Engineer: The target is an Fe-S metabolism associated domain-containing protein from Pseudomonadota.

Target sequence: METFSIDYPRVVETFEFLQDWDARYHFITELGEKLENYPDEERIDLYLVPECMSTVYIRAIRGSGGFFTFRGDCDTSTVKGVVAILLAMFNGKTAQEIEEFDADAEFEKLGLFEHLSPSRHVGVYAMVQRVKRQVSAIELTQD

Starting minibinder: QDYEAQIAYLQKIENYTIKQIRKTKKKIAEAGGNNPYLNKWLREYKAVLKRVQRRKAEVERLLAAAQQ

Computed backbone of the complex, before any changes:
Amino acid sequence: METFSIDYPRVVETFEFLQDWDARYHFITELGEKLENYPDEERIDLYLVPECMSTVYIRAIRGSGGFFTFRGDCDTSTVKGVVAILLAMFNGKTAQEIEEFDADAEFEKLGLFEHLSPSRHVGVYAMVQRVKRQVSAIELTQD
Amino acid sequence: QDYEAQIAYLQKIENYTIKQIRKTKKKIAEAGGNNPYLNKWLREYKAVLKRVQRRKAEVERLLAAAQQ
């Protein structure tokens, strides 16, 4: 199985190329299938996003130089694809860049929020806030 | 157990959901008031709001209990 690194600028370019929403949904699902396997030992309440009706886990990881990477998973294919896009938005950013990044504006620019059910839409907003909360908490513990 | 941070987080989710309700009501008015599709979405956003409010109230109760 191939390990996939999802590049957000490429996601945006692909969305701009694919104007049909059926095509966009297939692409979103494919992005979710490319997420790295989420460790079973990290399927714990600490990383759970309980505001989502789907089962969603997200873990922020602070690396060298203060650049963050992320793990994420979801038990439904469409929402898992949205998780993949969200992680791509934040991957490789510092805590300050993540705090200042307007992920909701990006999802709106992609037109995604207009094509999600209300529960999924608010769930994605909650995921964004959860990521920022995790990153902030981790950053506060640094020497 | 950082209940105060949880309440602040849930407050953000609540405020966002209220904003979506207002946007949906505006779309309904612009569509002439009787759009079954938008009416369904409005009901769903309201259901999400009630769930968030219930969760926030539960965390507020846990905070009060922890301060005794």
């Amino acid at each position: 199985m191939e390990t996939f690194s999802i590049d957000y600028p490429r996601v945006v370019e692909t969305f701009e190329f694919l104007q049909d929403w059926d095509a966009r949904y297939h692409f979103i699902t494919e992005l979710g299938e490319k997420l790295e396997n989420y460790p079973d030992e990290e399927r714990i309440d600490l990383y759970l996003v309980p505001e989502c009706m789907s089962t969603v886990y997200i873990r922020a990881i602070r690396g060298s130089g203060g650049f963050f990477t992320f793990r994420g998973d979801c038990d439904t294919s469409t929402v898992k694809g949205v998780v993949a896009i969200l992680l791509a938005m934040f991957n490789g950013k510092t805590a300050q860049e993540i705090e200042e990044f307007d992920a909701d504006a990006e999802f709106e620019k992609l037109g995604l929020f207009e094509h999600l059910s209300p529960s999924r839409h608010v769930g994605v907003y909650a995921m964004v806030q959860r990521v920022k909360r995790q990153v902030s908490a981790i950053e506060l513990t640094q020497d | 157990q950082d209940y105060e941070a949880q309440i602040a987080y849930l407050q953000k989710i609540e405020n966002y959901t209220i904003k979506q309700i207002r946007k949906t009501k505006k779309k309904i008015a612009e569509a002439g008031g009787n759009n079954p599709y938008l009416n369904k979405w409005l009901r769903e956003y309201k259901a999400v709001l009630k769930r968030v409010q219930r969760r926030k109230a539960e965390v507020e109760r846990l905070l009060a209990a922890a301060q005794q």

Analyst: Every structure and outcome here is a computer prediction of binding, based on how a model rates the interface, and none is measured.

Engineer: What does A5->S do in the binder's first helix?

Analyst: A5 only grazes the target's R133. With serine, predicted affinity is essentially unchanged. The new hydroxyl hydrogen-bonds to R133, but such a bond may gain little over the bonds both groups can make with water. The working design keeps A5.

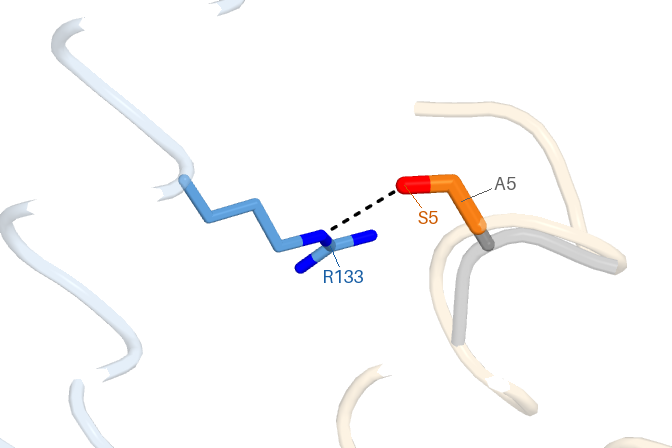
The binder's A5->S beside R133, with the old side chain gray, the new one orange and target residues blue. Throughout, dashed lines are the polar contacts of just the one model drawn; some don't hold up in repeat predictions, and the text doesn't count them.

Engineer: And Y16->I, further along that helix?

Analyst: The binder's Y16 hydrogen-bonds to the target's H121 and lies against both H121 and Y125. The modelled interface deteriorates sharply, and the mutant cannot be placed reliably on the target. Isoleucine has neither the flat ring nor the hydroxyl, so the site probably needs more than a greasy side chain. Y16 stays.

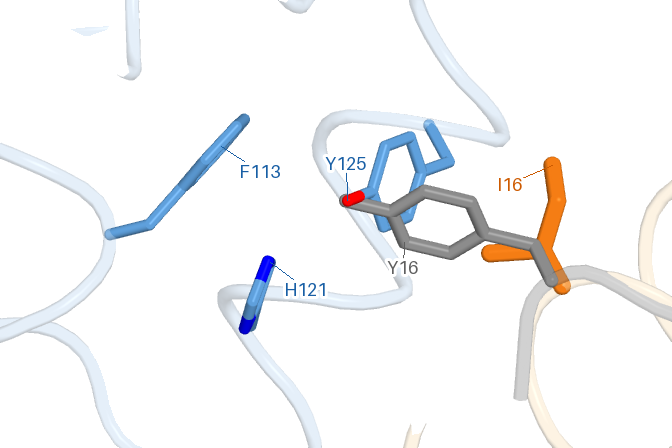
The Y16->I swap near the target's F113, H121 and Y125.

Engineer: Suppose K12->Q, Y16->V and E44->F go in together.

Analyst: The binder's K12 brushes the target's Y125 and Q129, Y16 holds H121 and Y125, and E44, in the second helix, rests against P118. This mutant is expected to be a much weaker binder, with no trustworthy bound arrangement. Losing Y16 could be enough to explain that, given the isoleucine result, but the other swaps may contribute. None is kept.

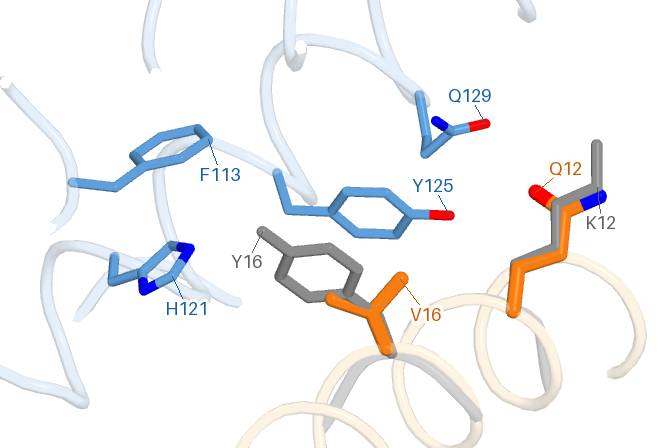
Y16->V and K12->Q, overlaid on the working design's pose, with the target's F113, H121, Y125 and Q129.

Engineer: How about Q20->H?

Analyst: The binder's Q20 leans on the target's H121. Predicted affinity holds about level. Histidine keeps that contact, and the binder's Y16 also reaches the target's D104 with a hydrogen bond, to no evident benefit. Either polar side chain seems adequate here, and Q20 remains.

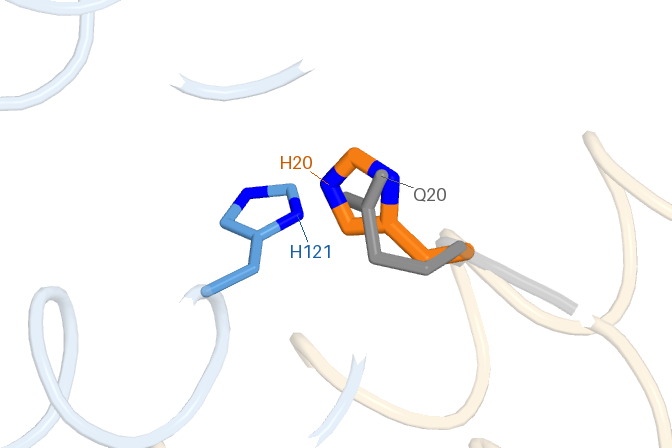
The Q20->H swap next to the target's H121.

Engineer: What comes of combining Y16->F, E44->I and Y45->L?

Analyst: Both binder tyrosines hydrogen-bond to the target's H121. Y16 also touches Y125, Y45 covers P118 and V122, and E44 meets P118. Predicted affinity decreases steeply, and the model finds no convincing way to dock the mutant. Removing both hydroxyls that engage H121 is a plausible cause, though this combination cannot show whether phenylalanine alone would serve at 16. The working design is unchanged.

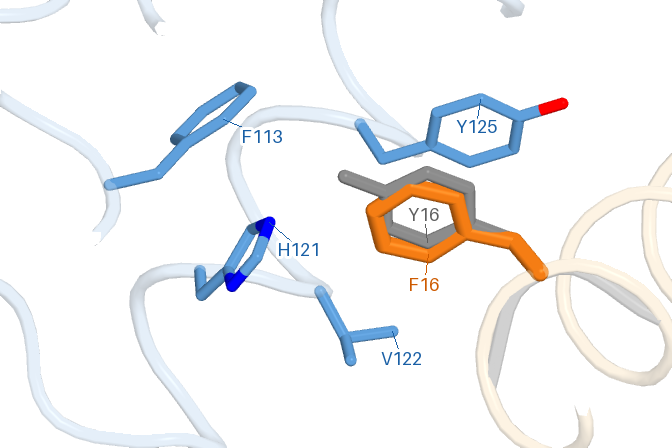
Y16->F, overlaid on the working design's pose, among the target's F113, H121, V122 and Y125.

Engineer: Take Y45->E on its own.

Analyst: That replaces the binder's ring over the target's P118 and V122, along with its bond to H121. The modelled interface deteriorates severely, leaving the binder's position uncertain. Glutamate can accept hydrogen bonds, but it probably makes a poor cover for nonpolar proline and valine, and burying its charge would be costly. Y45 is retained.

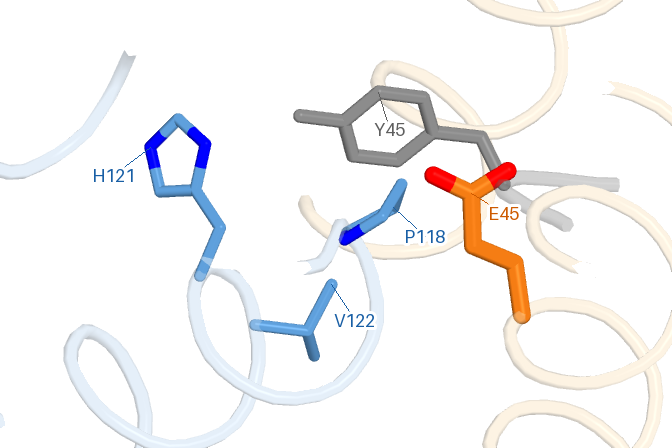
The Y45->E swap facing the target's P118, H121 and V122.

Engineer: What happens with Y9->L?

Analyst: The binder's Y9 sits against the target's E51, Q129 and R130, and hydrogen-bonds to E51 and the backbone of A126. The mutant is expected to be a stronger binder. Leucine gives up those bonds while staying against Q129 and R130. The contacts alone don't explain the gain, but perhaps the tyrosine's bonds fail to repay the cost of taking its hydroxyl out of water. L9 enters the working design.

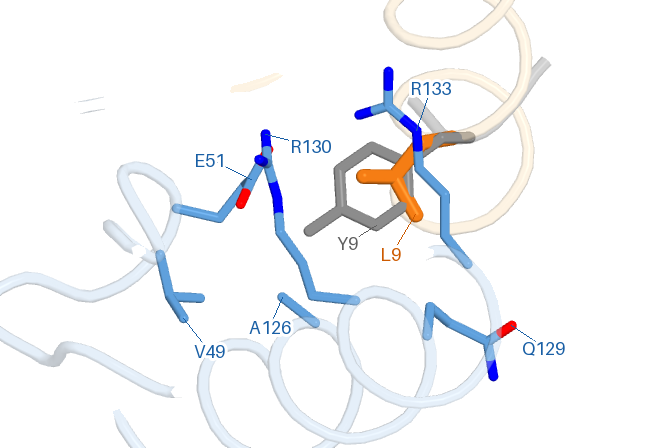
The Y9->L swap amid the target's V49, E51, A126, Q129, R130 and R133.

Engineer: Next is W41->Y, in the second helix.

Analyst: In the working design, the binder's W41 rests on the target's P118. The modelled interface is about as good as before. Tyrosine meets the same proline, which suggests that the full width of tryptophan is unnecessary. W41 stays in place.

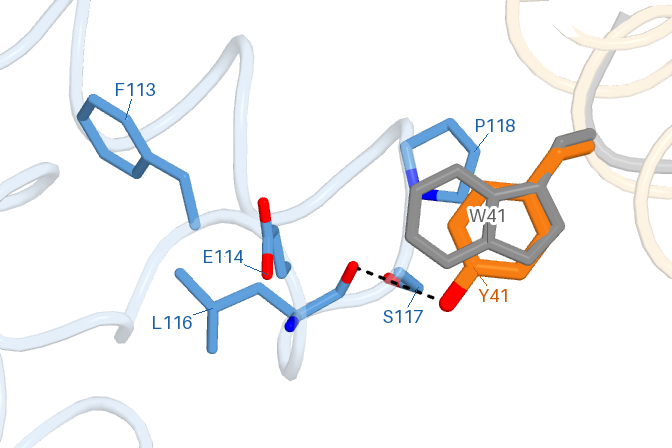
The W41->Y swap by the target's F113, E114, L116, S117 and P118.

Engineer: How does Y16->W fare?

Analyst: The binder's Y16 still has its hydrogen bond to the target's H121 and its ring against H121 and Y125. Predicted affinity decreases by a wide margin. Tryptophan touches both residues and adds V122, while the binder's W41 picks up the target's S117, but the bond to H121 is gone. Extra contact apparently cannot replace tyrosine's shape and well-placed hydroxyl, so the swap is dropped.

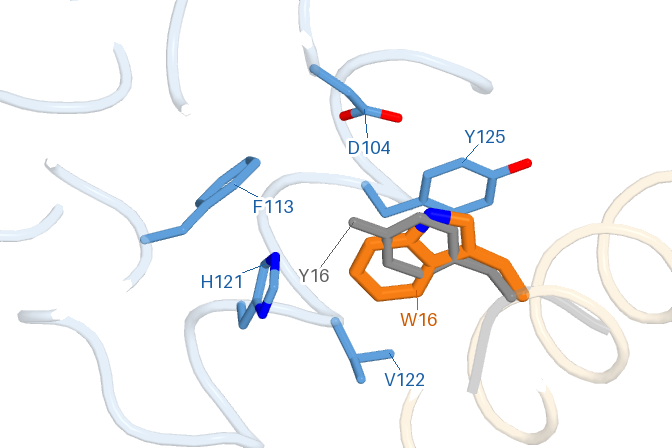
The Y16->W swap with the target's D104, F113, H121, V122 and Y125.

Engineer: And W41->F?

Analyst: Again the binder's tryptophan starts out on the target's P118. This mutant is expected to bind about equally well. Phenylalanine preserves the contact with no polar group at all, so hydrogen bonding from this side chain seems unimportant. The working design keeps W41.

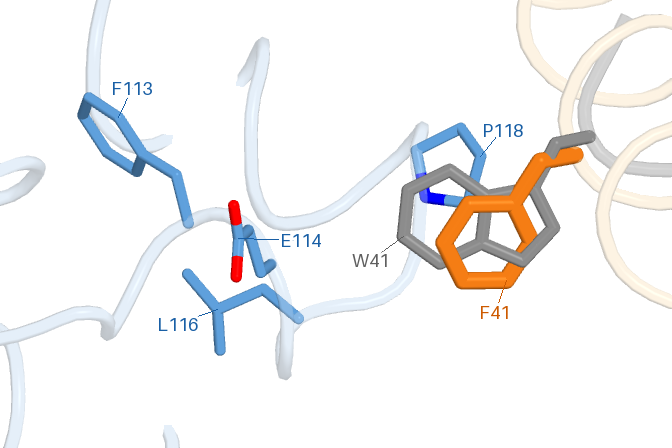
The W41->F swap near the target's F113, E114, L116 and P118.

Engineer: What about the binder's R51->H?

Analyst: R51 lies along M53 in a target loop. There is no clear change in predicted affinity. Histidine makes no lasting contact with the target, while the binder's Y16 gains a bond to the target's D104 and its T17 touches V122. Either the M53 contact is worth little or those shifts offset its loss. R51 remains.

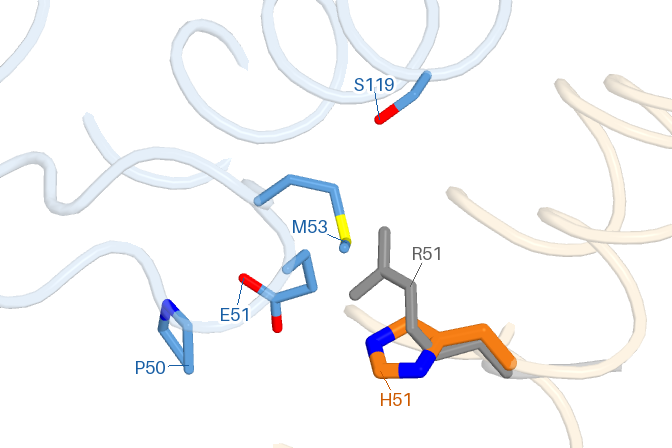
The binder's R51->H beside the target's P50, E51, M53 and S119.

Engineer: Consider L9->F, K12->R and W41->K as a set.

Analyst: The binder's L9 meets the target's Q129 and R130, K12 skims Y125 and Q129, and W41 sits on P118. The modelled interface neither improves nor deteriorates appreciably. F9 extends to E51 and R133, R12 stays as peripheral as the lysine, and K41 still reaches P118. The binder's I13 loses touch with E51.

Effects could cancel, but position 41 seems not to require a ring. Position 9 seems to tolerate one, which fits the idea that tyrosine's drawback there is its hydroxyl. The set is not adopted.

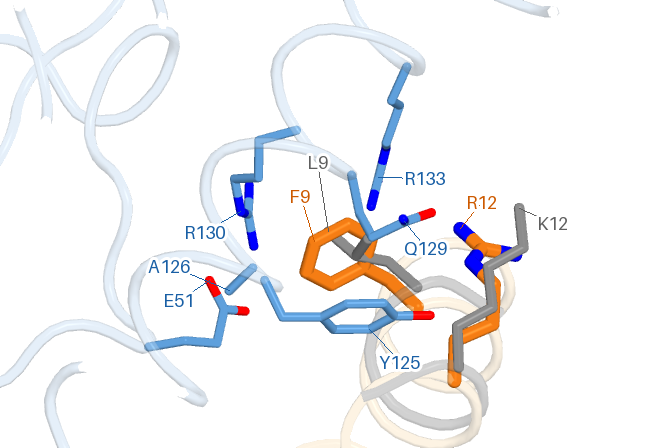
L9->F and K12->R with the target's E51, Y125, A126, Q129, R130 and R133.

Engineer: What do I13->R, Y16->W and R55->M give together?

Analyst: The binder's I13 nestles against the target's E51, Y125 and A126, Y16 engages H121 and Y125, and R55 touches P50. A far weaker binder is expected, and no dependable complex emerges. Y16->W is already very damaging alone. Arginine at 13 may also put charge into a snug site, but neither it nor M55 can be judged from this mutant. All are set aside.

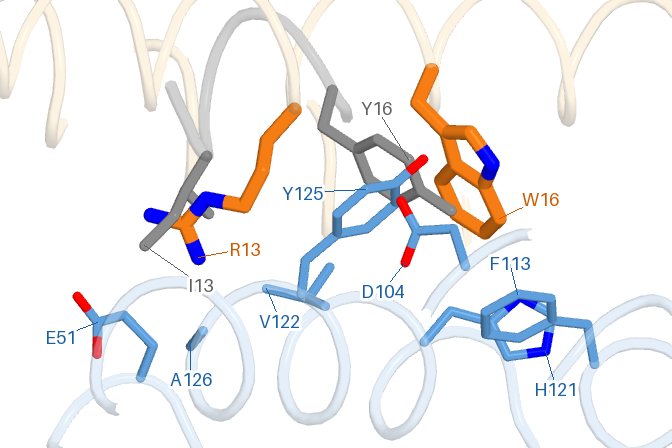
I13->R and Y16->W against the target's E51, D104, F113, H121, V122, Y125 and A126.

Engineer: How does the model treat Y45->N?

Analyst: The binder's Y45 spans the target's P118 and V122 and bonds to H121. Predicted affinity decreases drastically, with no credible placement for the binder. Asparagine is neutral, so an unwelcome charge cannot be the whole story at this position. Like glutamate, it probably lacks the reach and broad face to cover that patch while bonding to the histidine. Y45 stays.

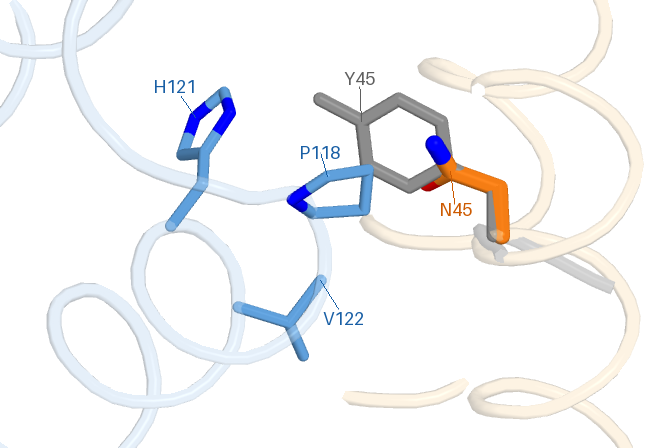
Y45->N, overlaid on the working design's pose, with the target's P118, H121 and V122.

Engineer: Does L10->I make a difference?

Analyst: The binder's L10 presses against the target's E51. Expected binding is much the same. Isoleucine only just reaches E51. Elsewhere, the binder's A5 backbone bonds to the target's R133, T17 meets V122, and R55 comes close to the similarly charged R130. Close contact at 10 may matter little, or these shifts may balance out. L10 is kept.

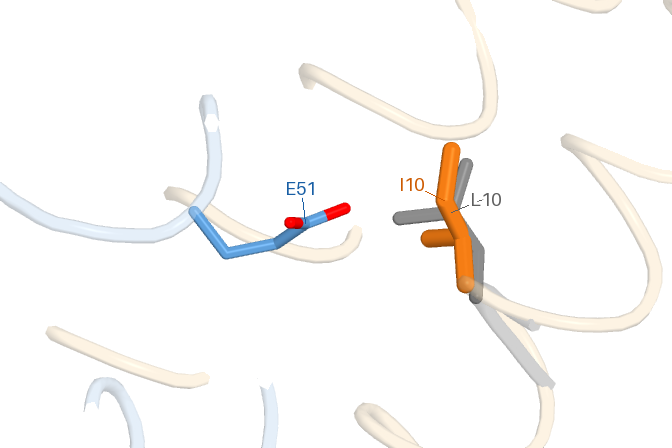
The L10->I swap beside the target's E51.

Engineer: Now A5->M, Q6->M and E44->K.

Analyst: The binder's A5 and Q6 both make glancing contact with the target's R133, and E44 lies on P118. The modelled interface deteriorates. M5 settles against R133, M6 has no consistent partner, and K44 still touches P118. The binder's L9 loses the target's R130, although Y16 bonds to D104 and T17 meets V122.

The methionines may disturb the first helix's seating, or the charge reversal at 44 may be unfavorable. This mutant cannot separate those possibilities, and the working design stands.

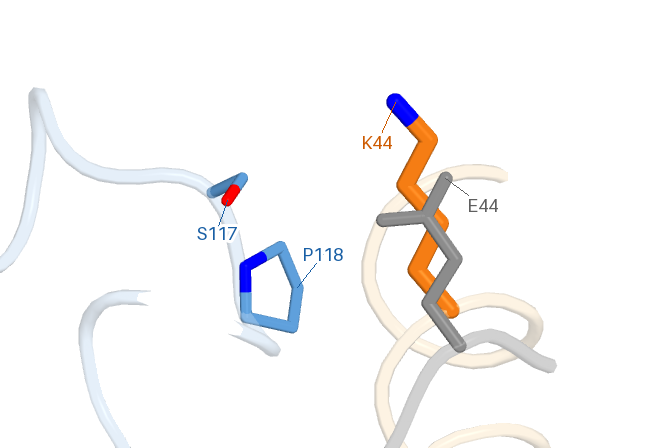
The E44->K swap near the target's S117 and P118.

Engineer: What about Q6->E with R55->M and V59->A?

Analyst: The binder's Q6 is at the fringe of the target's R133, R55 touches P50, and V59 has no regular contact with the target. Predicted affinity increases. E6 forms salt bridges with R130 and R133, despite lying near the target's negative E51. M55 lies against P50 and E51, and A59 remains out of contact. The binder's A5 backbone and L9 also engage R133, and T17 meets V122.

Adding an acid and removing a positive charge plausibly suits the target's arginines, but no single swap can take the credit. All three join the working design.

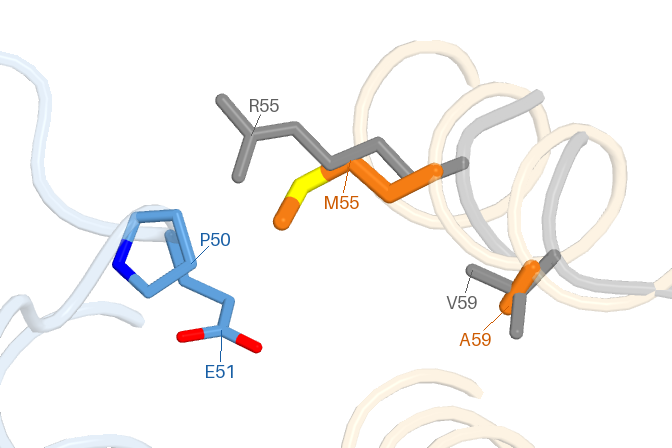
R55->M and V59->A with the target's P50 and E51.

Engineer: On that background, what does Y16->W do?

Analyst: The binder's Y16 has the same bond to the target's H121 and the same contacts with H121 and Y125. The mutant is expected to be a weaker binder, though the drop is smaller than before. Tryptophan again touches H121, V122 and Y125 without the hydrogen bond, and the binder's Q20 loses H121. The recent swaps may cushion the loss, but tyrosine still appears to fit better and is retained.

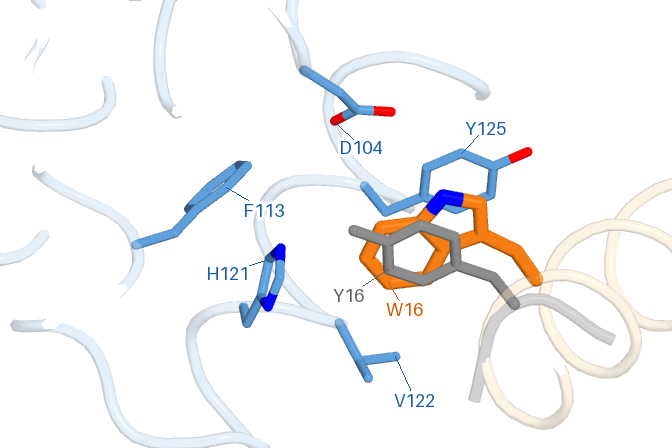
The Y16->W swap among the target's D104, F113, H121, V122 and Y125.

Engineer: And I13->L?

Analyst: The binder's I13 fits against the target's E51, Y125 and A126. The modelled interface is of similar quality. Leucine keeps those partners and adds V122, while the binder's L9 reaches E51. Either branched nonpolar side chain seems to fill the space well enough, so I13 stays.

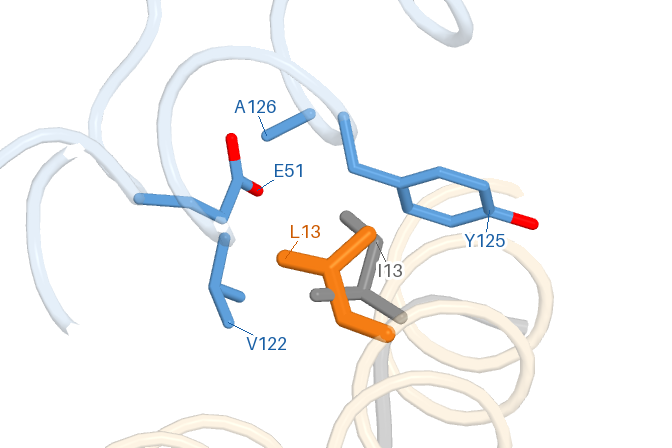
The I13->L swap with the target's E51, V122, Y125 and A126.

Engineer: Which design comes out best overall?

Analyst: The working design carrying Q6->E, Y9->L, R55->M and V59->A. It is expected to be a stronger binder than the starting design, and the model is confident about its interface.

Final sequence: QDYEAEIALLQKIENYTIKQIRKTKKKIAEAGGNNPYLNKWLREYKAVLKRVQRMKAEAERLLAAAQQ

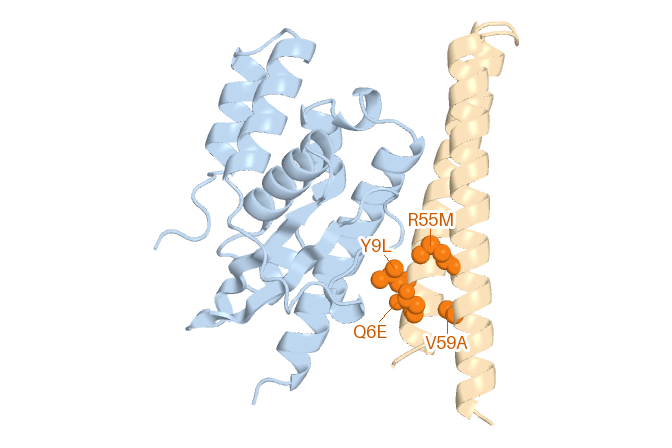
The whole final complex, with the target pale blue, the binder pale orange and the side chains that differ from the start as orange spheres.

Engineer: So what does this target want from a binder?

Analyst: The predictions favor a tyrosine from each binder helix hydrogen-bonded to the target's H121, with Y16 also lying against Y125 and Y45 covering P118 and V122. These are the most sensitive positions tested. Around them, the favored side chains are nonpolar: leucine at binder position 9 against the target's Q129, R130 and R133, and isoleucine or leucine at 13 against Y125 and A126. The binder's T17 and V48 add contact around V122, though neither is tested.

Toward the edge, the predictions favor glutamate at binder position 6 facing the target's R130 and R133, and methionine at 55 beside P50 and E51, with the caveat that their benefit appears only jointly and alongside A59. Binder positions 5, 10, 20, 41 and 51 tolerate the single swaps tried.

The predictions argue against aliphatic side chains or tryptophan at 16, shorter polar ones at 45, and the combination of methionines at 5 and 6 with lysine at 44. They also warn against chasing contacts for their own sake: tryptophan at 16 touches more of the target and tyrosine at 9 adds hydrogen bonds, yet each has lower predicted affinity than the residue in the final design.